The starting design was a 67-residue minibinder set against a bacterial sigma-54 factor interaction domain-containing protein. All structures and effects on binding described here were predicted by computation, and none was measured.

Target sequence: MALLAEDFLAALNKEAEGNPKAFTRAALARLRAHSWPGNVRELRNVIQRAFILAPDDIDVDSIPLGAPEEANGGTSLMVRVGATIEETDKRLTLATLDYCVGDKKKAAEILGISLKTLYNRLNVYQAS

Starting binder sequence: SDQYEELVNEMDSYTEGDPNMLRMVRRDLRAMARAPGASRRARRLYRRFLRKFPRFLRRVRRERRNQ

Folding the sequences together gives this model.
Amino acid sequence: MALLAEDFLAALNKEAEGNPKAFTRAALARLRAHSWPGNVRELRNVIQRAFILAPDDIDVDSIPLGAPEEANGGTSLMVRVGATIEETDKRLTLATLDYCVGDKKKAAEILGISLKTLYNRLNVYQAS
Amino acid sequence: SDQYEELVNEMDSYTEGDPNMLRMVRRDLRAMARAPGASRRARRLYRRFLRKFPRFLRRVRRERRNQ
Repeated sequence: MALLAEDFLAALNKEAEGNPKAFTRAALARLRAHSWPGNVRELRNVIQRAFILAPDDIDVDSIPLGAPEEANGGTSLMVRVGATIEETDKRLTLATLDYCVGDKKKAAEILGISLKTLYNRLNVYQAS
Repeated sequence: SDQYEELVNEMDSYTEGDPNMLRMVRRDLRAMARAPGASRRARRLYRRFLRKFPRFLRRVRRERRNQ
């Protein structure tokens, strides 16, 4: 998977007019640690998103993966002790909505909140 | 009962003052009403929301200008 990741990055750099981006050593280590249950298609999507998110080189923070929690099937969210409840609620809400492919009714059911509450949360997130 | 029907019924009571929330809800209701095979219920719900949307947005704009 690391060789494919470099191939995808090379293609993205070729199409972009900015300075080319590279993976940091830590980012490559994180990509190697992931099980890649979606195989090549998952890898391509992750690299495309990381390329857009990274301001310069692609660091571990730009990769939308939970490296230690990959063993739990890739649907887990790592929460740092000391994170605020508000930050944690935001990350979980957005991740759950993405998991549901934008289906807000389904996401609200999974989160155990009302649809009204979900729209209120999304509205607050958009304002900040 | 449908969660979206309940949401539209309650729109005035909790969405006062924020047009962004109204826009998000409108977008989702429109998509459901225009989807292939959309039910008559989905189309009716979208139309009901539209009746509330212009009044609510006008009030919000007026209140924000006065702050």

The binder's first two helices and their connecting loop lay against a helical region near the target's C-terminus. Binder residues Tyr4, Leu7, Met21, Met24, Val25 and Asp28 surrounded target Tyr119, while Asp28 also paired with target Lys104. This design was the first reference, the best design so far against which each round was judged. Replacements always refer to the binder, and residues numbered above 100 always belong to the target.

## Round 1: R27W

Arg27, in the binder's second helix, lay close to the like charge of target Lys104. With R27W, predicted affinity was much lower. The variant could not be placed reliably, so removing the apparent repulsion was not enough, and the contacts did not explain the loss.

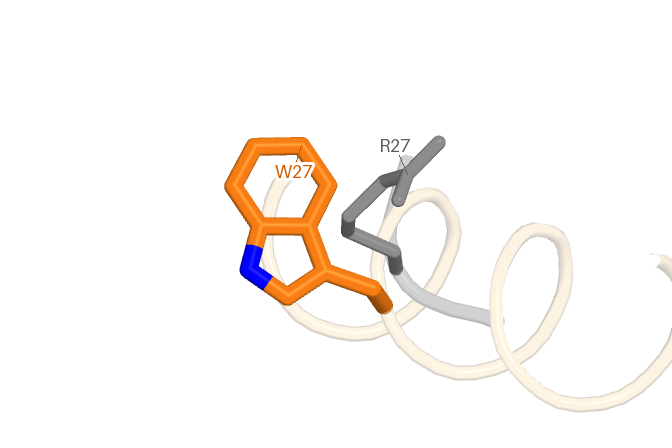
R27W overlaid on the reference pose, with the old side chain gray and the new one orange; target residues, blue in these close-ups, are too distant to appear. Only one of the repeated predictions is pictured each time, with dashes for its possible hydrogen bonds; the description keeps to bonds found in a majority of the models.

## Round 2: D28K

Binder Asp28 formed a salt bridge with Lys104 and a hydrogen bond with Tyr119. D28K was predicted to destabilize the complex severely. No dependable binding mode emerged, plausibly because lysine put a positive charge opposite Lys104.

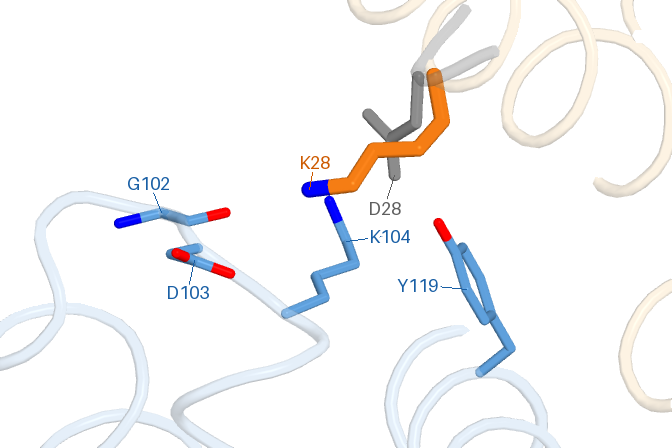
D28K overlaid on the reference pose, with target Gly102, Asp103, Lys104 and Tyr119.

## Round 3: L7M+D28E

L7M+D28E altered a first-helix leucine touching Leu115, Lys116 and Tyr119, and lengthened the acid facing Lys104. The modelled interface deteriorated sharply, leaving the binder's position uncertain. Glutamate may have overreached its partners despite keeping the charge, although the flexible methionine could equally have been responsible.

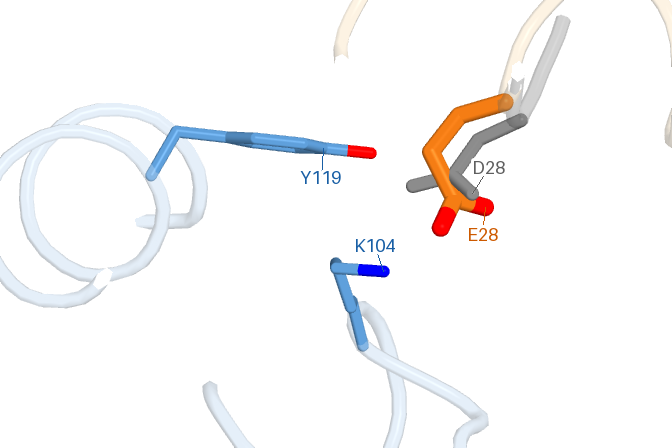
D28E overlaid on the reference pose, beside target Lys104 and Tyr119.

## Round 4: Q3N

Gln3, near the binder's N-terminus, touched Lys105 and Leu115 and hydrogen-bonded to Glu109. Q3N left predicted affinity essentially unchanged and was not adopted. The shorter amide kept only the Lys105 contact, and binder Tyr14 lost contact with Lys116, suggesting that these lost interactions contributed little.

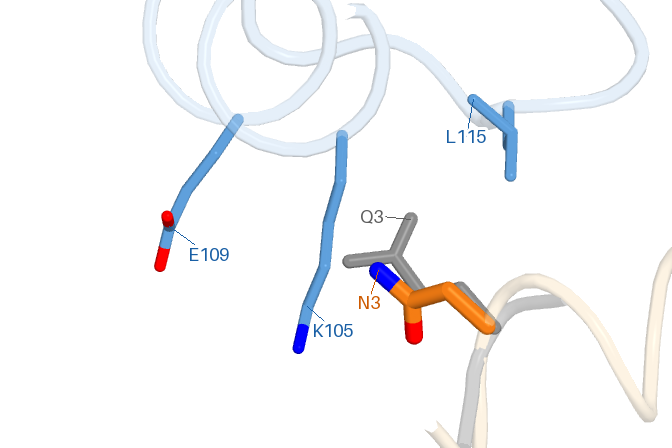
Q3N with target Lys105, Glu109 and Leu115.

## Round 5: Q3P

Q3P exchanged the same glutamine, with its hydrogen bond to Glu109, for proline. A large predicted loss followed, and the binder found no well-defined placement. Since asparagine had given up that bond harmlessly, the contacts offered no clear explanation.

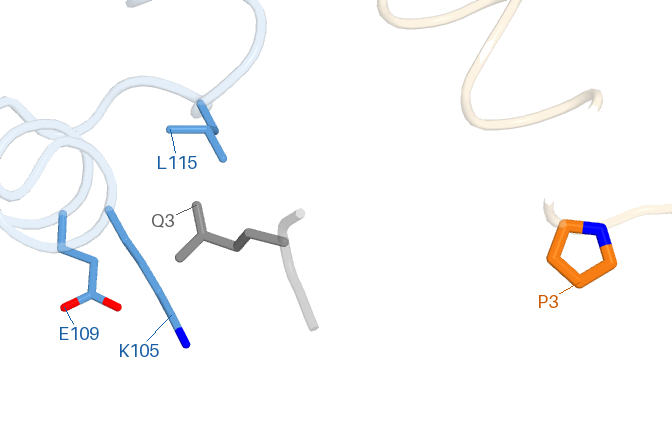
Q3P overlaid on the reference pose, near target Lys105, Glu109 and Leu115.

## Round 6: Q3E

Q3E turned the amide bonded to Glu109 into an acid of similar size. Predicted affinity fell steeply. The arrangement of the complex became doubtful, perhaps because the new carboxylate repelled Glu109.

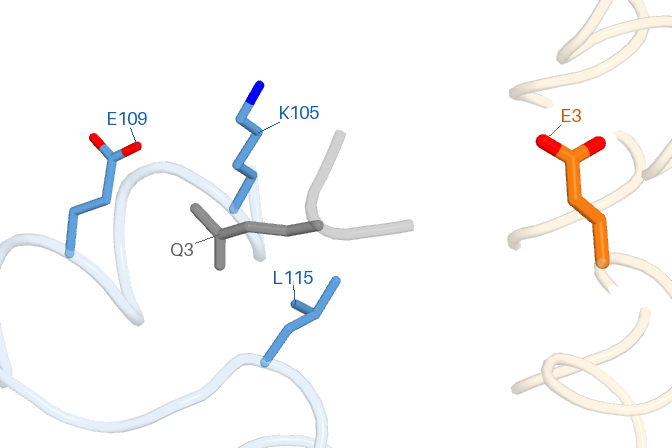
Q3E overlaid on the reference pose, with target Lys105, Glu109 and Leu115.

## Round 7: Y4V+M21S

Binder Tyr4 rested against Leu115 and hydrogen-bonded to Tyr119, while Met21 touched Tyr119 and Asn120. Y4V+M21S was predicted to destabilize the complex greatly. No trustworthy interface remained. Both smaller side chains probably left Tyr119 less covered, but their effects could not be separated.

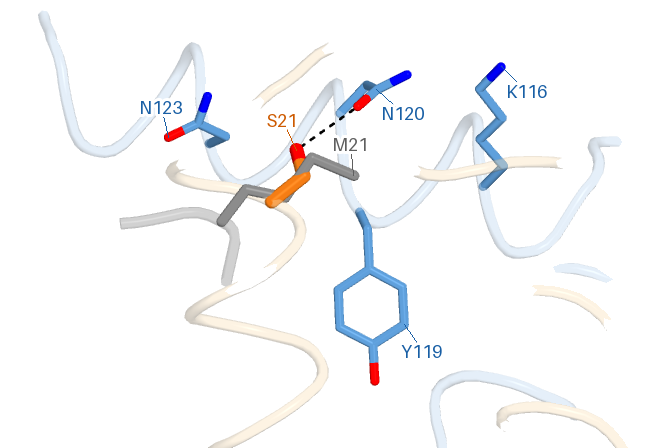
M21S among target Lys116, Tyr119, Asn120 and Asn123.

## Round 8: D28N

D28N neutralized the aspartate that bridged Lys104 and Tyr119 while nearly preserving its shape. The modelled interface deteriorated badly, and the binder had no settled position. Asparagine can form hydrogen bonds but no salt bridge, so this result, like that with lysine, pointed to a need for negative charge.

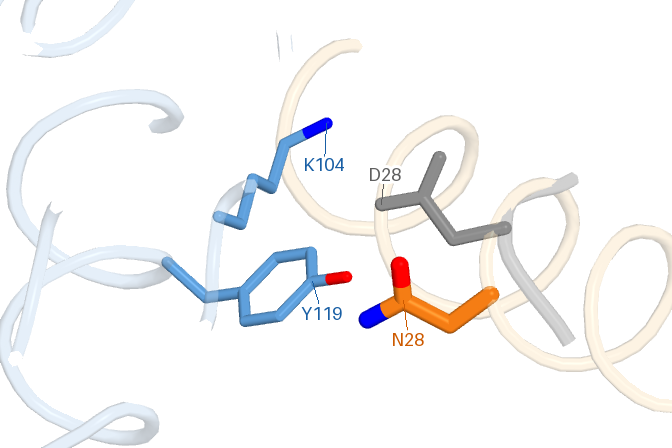
D28N overlaid on the reference pose, facing target Lys104 and Tyr119.

## Round 9: Y14Q+M24V

Tyr14, in the binder's loop, leaned on Lys116, and Met24 reached across Tyr119, Leu122 and Asn123. For Y14Q+M24V, predicted affinity was far lower. The docking was unreliable; losing the aromatic ring, shortening the methionine, or both may have removed useful nonpolar contact.

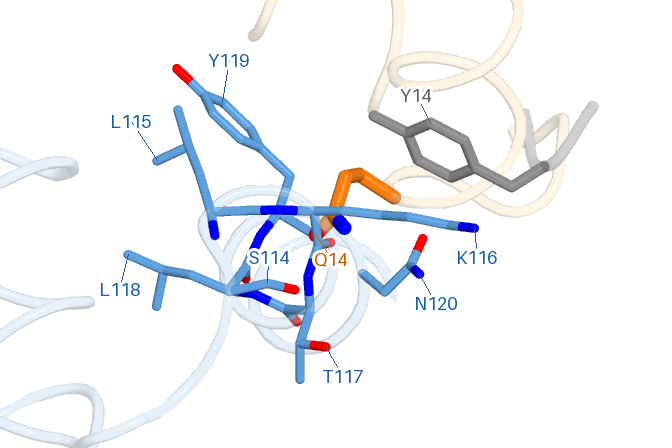
Y14Q overlaid on the reference pose, along target Ser114 to Asn120.

## Round 10: Q3P+Y4S

Q3P+Y4S changed neighboring binder residues that both touched Leu115 and hydrogen-bonded to Glu109 and Tyr119, respectively. The pair brought a heavy predicted loss, with no credible model of the complex. Proline alone had done likewise, so the cost of serine remained unknown.

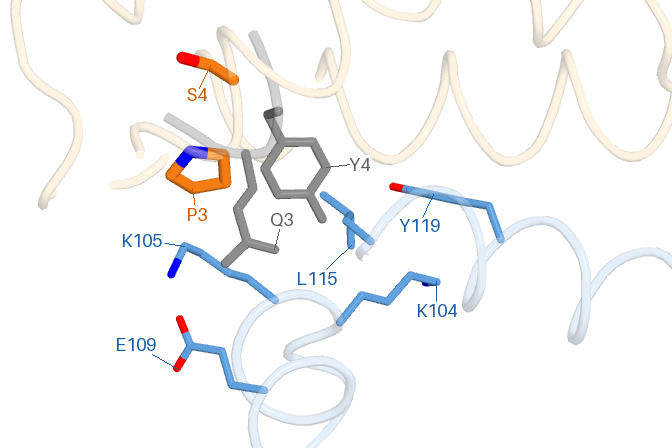
Q3P+Y4S with target Lys104, Lys105, Glu109, Leu115 and Tyr119.

## Round 11: Q3M+L7N

Binder Gln3 and Leu7, a helical turn apart, shared contact with Leu115. Q3M+L7N was predicted to destabilize the complex strongly. The binder's placement was unresolved. A polar asparagine would be expected to suit the nonpolar surface of Leu115 and Tyr119 poorly, though methionine may also have contributed.

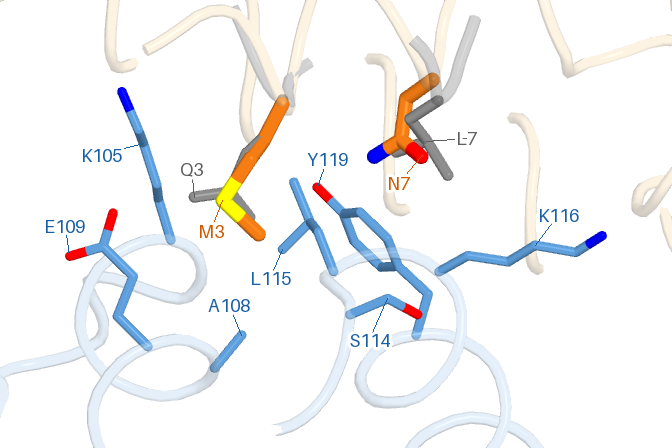
Q3M+L7N near target Lys105, Glu109, Leu115, Lys116 and Tyr119.

## Round 12: Y14F+D28N

Y14F+D28N removed the hydroxyl from the tyrosine beside Lys116 and the charge from the aspartate beside Lys104. Predicted affinity dropped far below that of the reference, and no convincing complex formed in the model. D28N alone had produced such a loss, so little could be learned about phenylalanine.

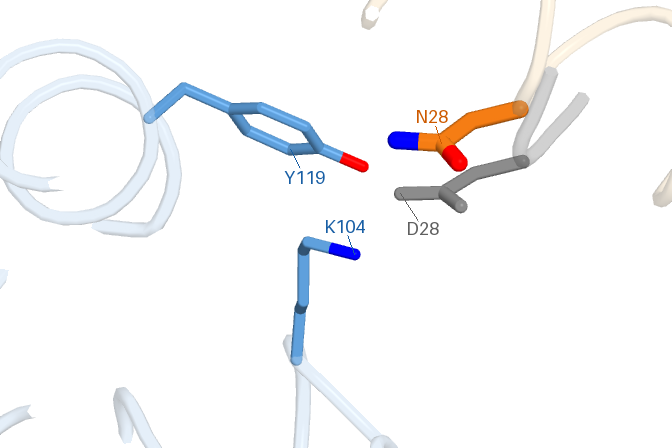
D28N overlaid on the reference pose, next to target Lys104 and Tyr119.

## Round 13: T15P+R27W

Thr15, in the binder's loop, had no consistent target contact, and Arg27 sat near the positive Lys104. With T15P+R27W the modelled interface improved, and this variant became the reference.

Binder Trp27 nestled against target Phe8, Ala11, Leu12, Arg44 and Gln48, with a backbone hydrogen bond to Arg44, while binder Arg23 engaged target Glu15. Binder Gln3 traded its Lys105 and Glu109 contacts for a hydrogen bond to the Leu115 backbone, and Leu7 left Lys116. The indole suited its new, partly nonpolar patch, yet R27W alone had fared poorly. Pro15 made no steady contact and may instead have stiffened the loop in a shape that let the tryptophan engage. It was never tested alone.

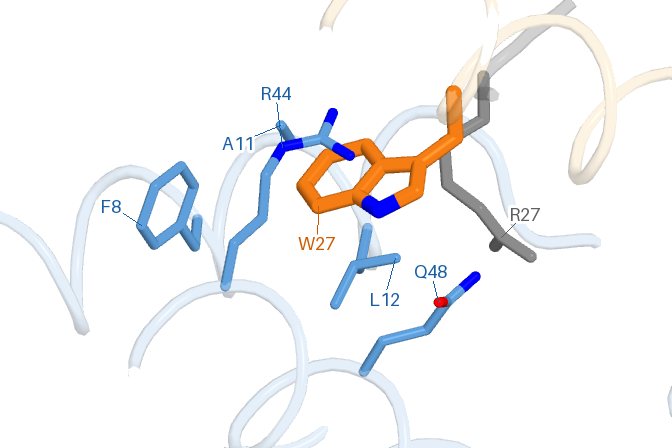
R27W with target Phe8, Ala11, Leu12, Arg44 and Gln48, the earlier binder overlaid on the new pose.

## Round 14: Q3P

In the new reference, binder Gln3 touched Leu115 and hydrogen-bonded to its backbone. Q3P gave a predicted gain and was carried forward alongside T15P+R27W. Pro3 lay against Lys105 and Leu115, offering a compact nonpolar ring near the start of a helix, where proline is often tolerated. The contrast with round 5 suggested that its value depended on the rest of the interface.

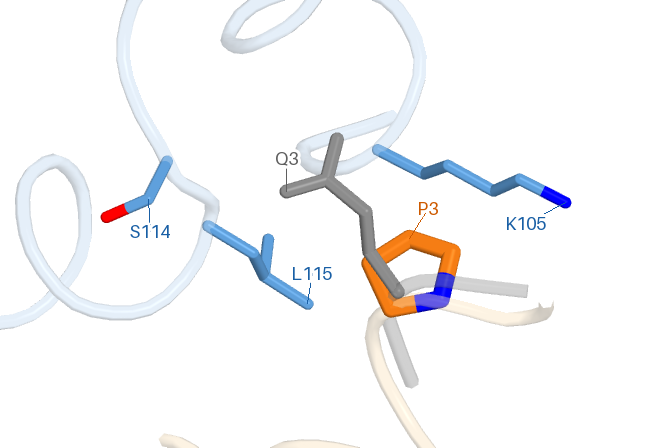
Q3P beside target Lys105, Ser114 and Leu115.

## Round 15: Y4L+M24F

Binder Tyr4 still touched Leu115 and bonded to Tyr119, while Met24 spanned Tyr119, Leu122, Asn123 and Gln126. Y4L+M24F lowered predicted affinity greatly and was set aside. Leu4 retained only Leu115, and Phe24 no longer reached Leu122. A new salt bridge from binder Asp2 to Lys105 and renewed contact between Leu7 and Lys116 did not compensate. The lost tyrosine interactions, the less adaptable phenylalanine, or both probably accounted for the decline.

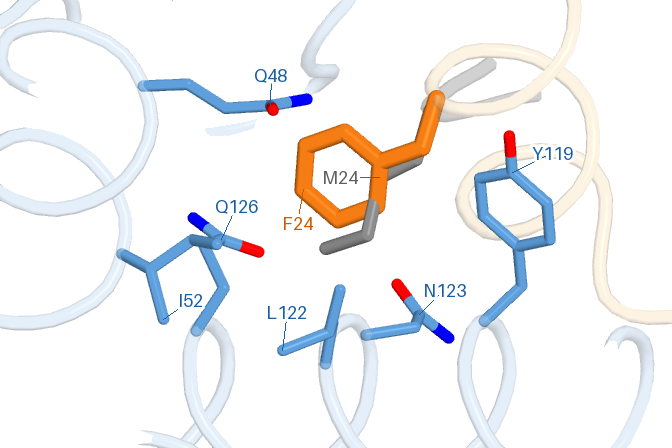
M24F with target Gln48, Ile52, Tyr119, Leu122, Asn123 and Gln126.

## Round 16: N20G+R26F

Binder Asn20 only grazed target Ala16, Glu17 and Asn123, whereas Arg26 formed a salt bridge with target Glu15. N20G+R26F was predicted to destabilize the complex, and the reference stood. Gly20 just brushed Asn123, and Phe26 found no lasting partner. Binder Leu7 regained Lys116, but Tyr14, Met21 and Arg23 lost contacts with target Lys116, Asn123 and Glu15, respectively. Breaking the salt bridge was a plausible cause, as was glycine loosening the helix.

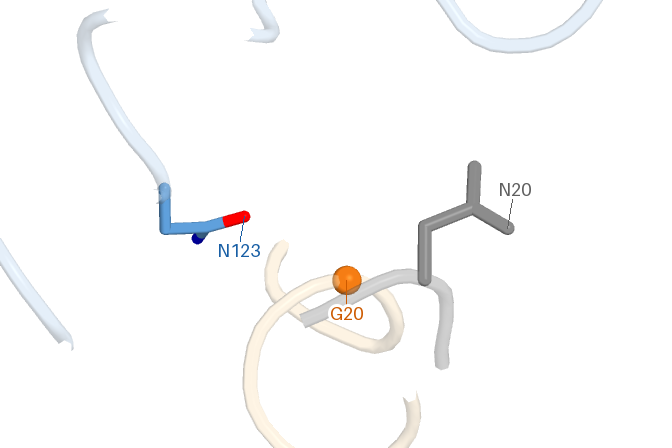
N20G near target Asn123, the earlier binder overlaid on the new pose.

## Round 17: L7I+R23E

Binder Leu7 touched Leu115 and Tyr119, while Arg23 hydrogen-bonded to the backbone of target Glu15 and paired with target Glu17. Predicted affinity was lower for L7I+R23E, which was not retained. Ile7 kept the leucine's contacts and added Lys116, which also gained salt bridges from binder Glu10 and Glu16. However, Glu23 had no steady partner, binder Arg26 parted from target Glu15, and Tyr14 and Met24 lost Lys116 and Gln126. Charge reversal beside an acidic patch seemed the likelier cause, although it was not isolated.

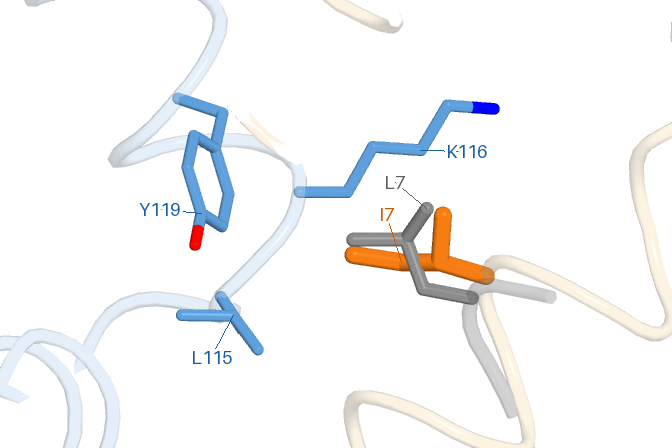
L7I with target Leu115, Lys116 and Tyr119.

## The final design and the target's preferences

The best design was that of round 14, carrying Q3P+T15P+R27W. Its interface was modelled with confidence, and its predicted affinity was much higher than that of the starting design.

Final binder sequence: SDPYEELVNEMDSYPEGDPNMLRMVRWDLRAMARAPGASRRARRLYRRFLRKFPRFLRRVRRERRNQ

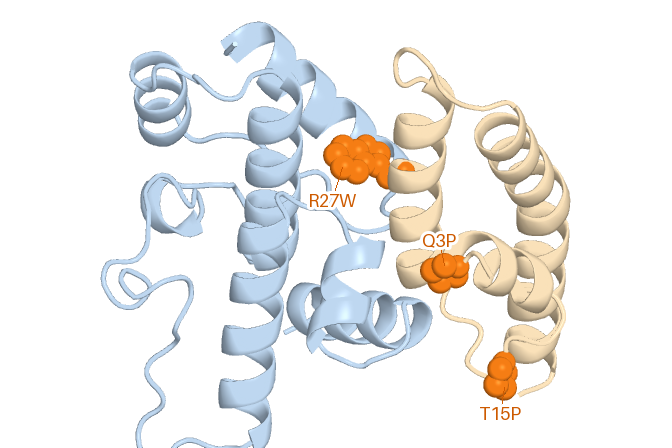
The final complex, with the target pale blue, the binder pale orange and the side chains that differ from the start as orange spheres.

The predictions favored enclosing target Tyr119 with a hydrogen-bonding tyrosine at binder position 4, nonpolar side chains at 7, 21, 24 and 25, and aspartate at 28, which in the final model paired with both target Lys104 and Arg44. Binder Tyr14 and Asp18 added hydrogen bonds to Asn120 and Asn123. Toward the target's N-terminus, the models favored tryptophan at 27 against target Phe8, Ala11 and Leu12, accompanied by proline at 15, and arginines at 23 and 26 facing target Glu17 and Glu15. Proline at 3 helped only once T15P+R27W was present.

The clearest changes to avoid were neutralizing or reversing Asp28 and, in the starting design, placing an acid at position 3 near Glu109. The predictions also disfavored shrinking or reshaping the side chains around Tyr119 and removing the arginines opposite the acidic patch, although that evidence came only from paired replacements.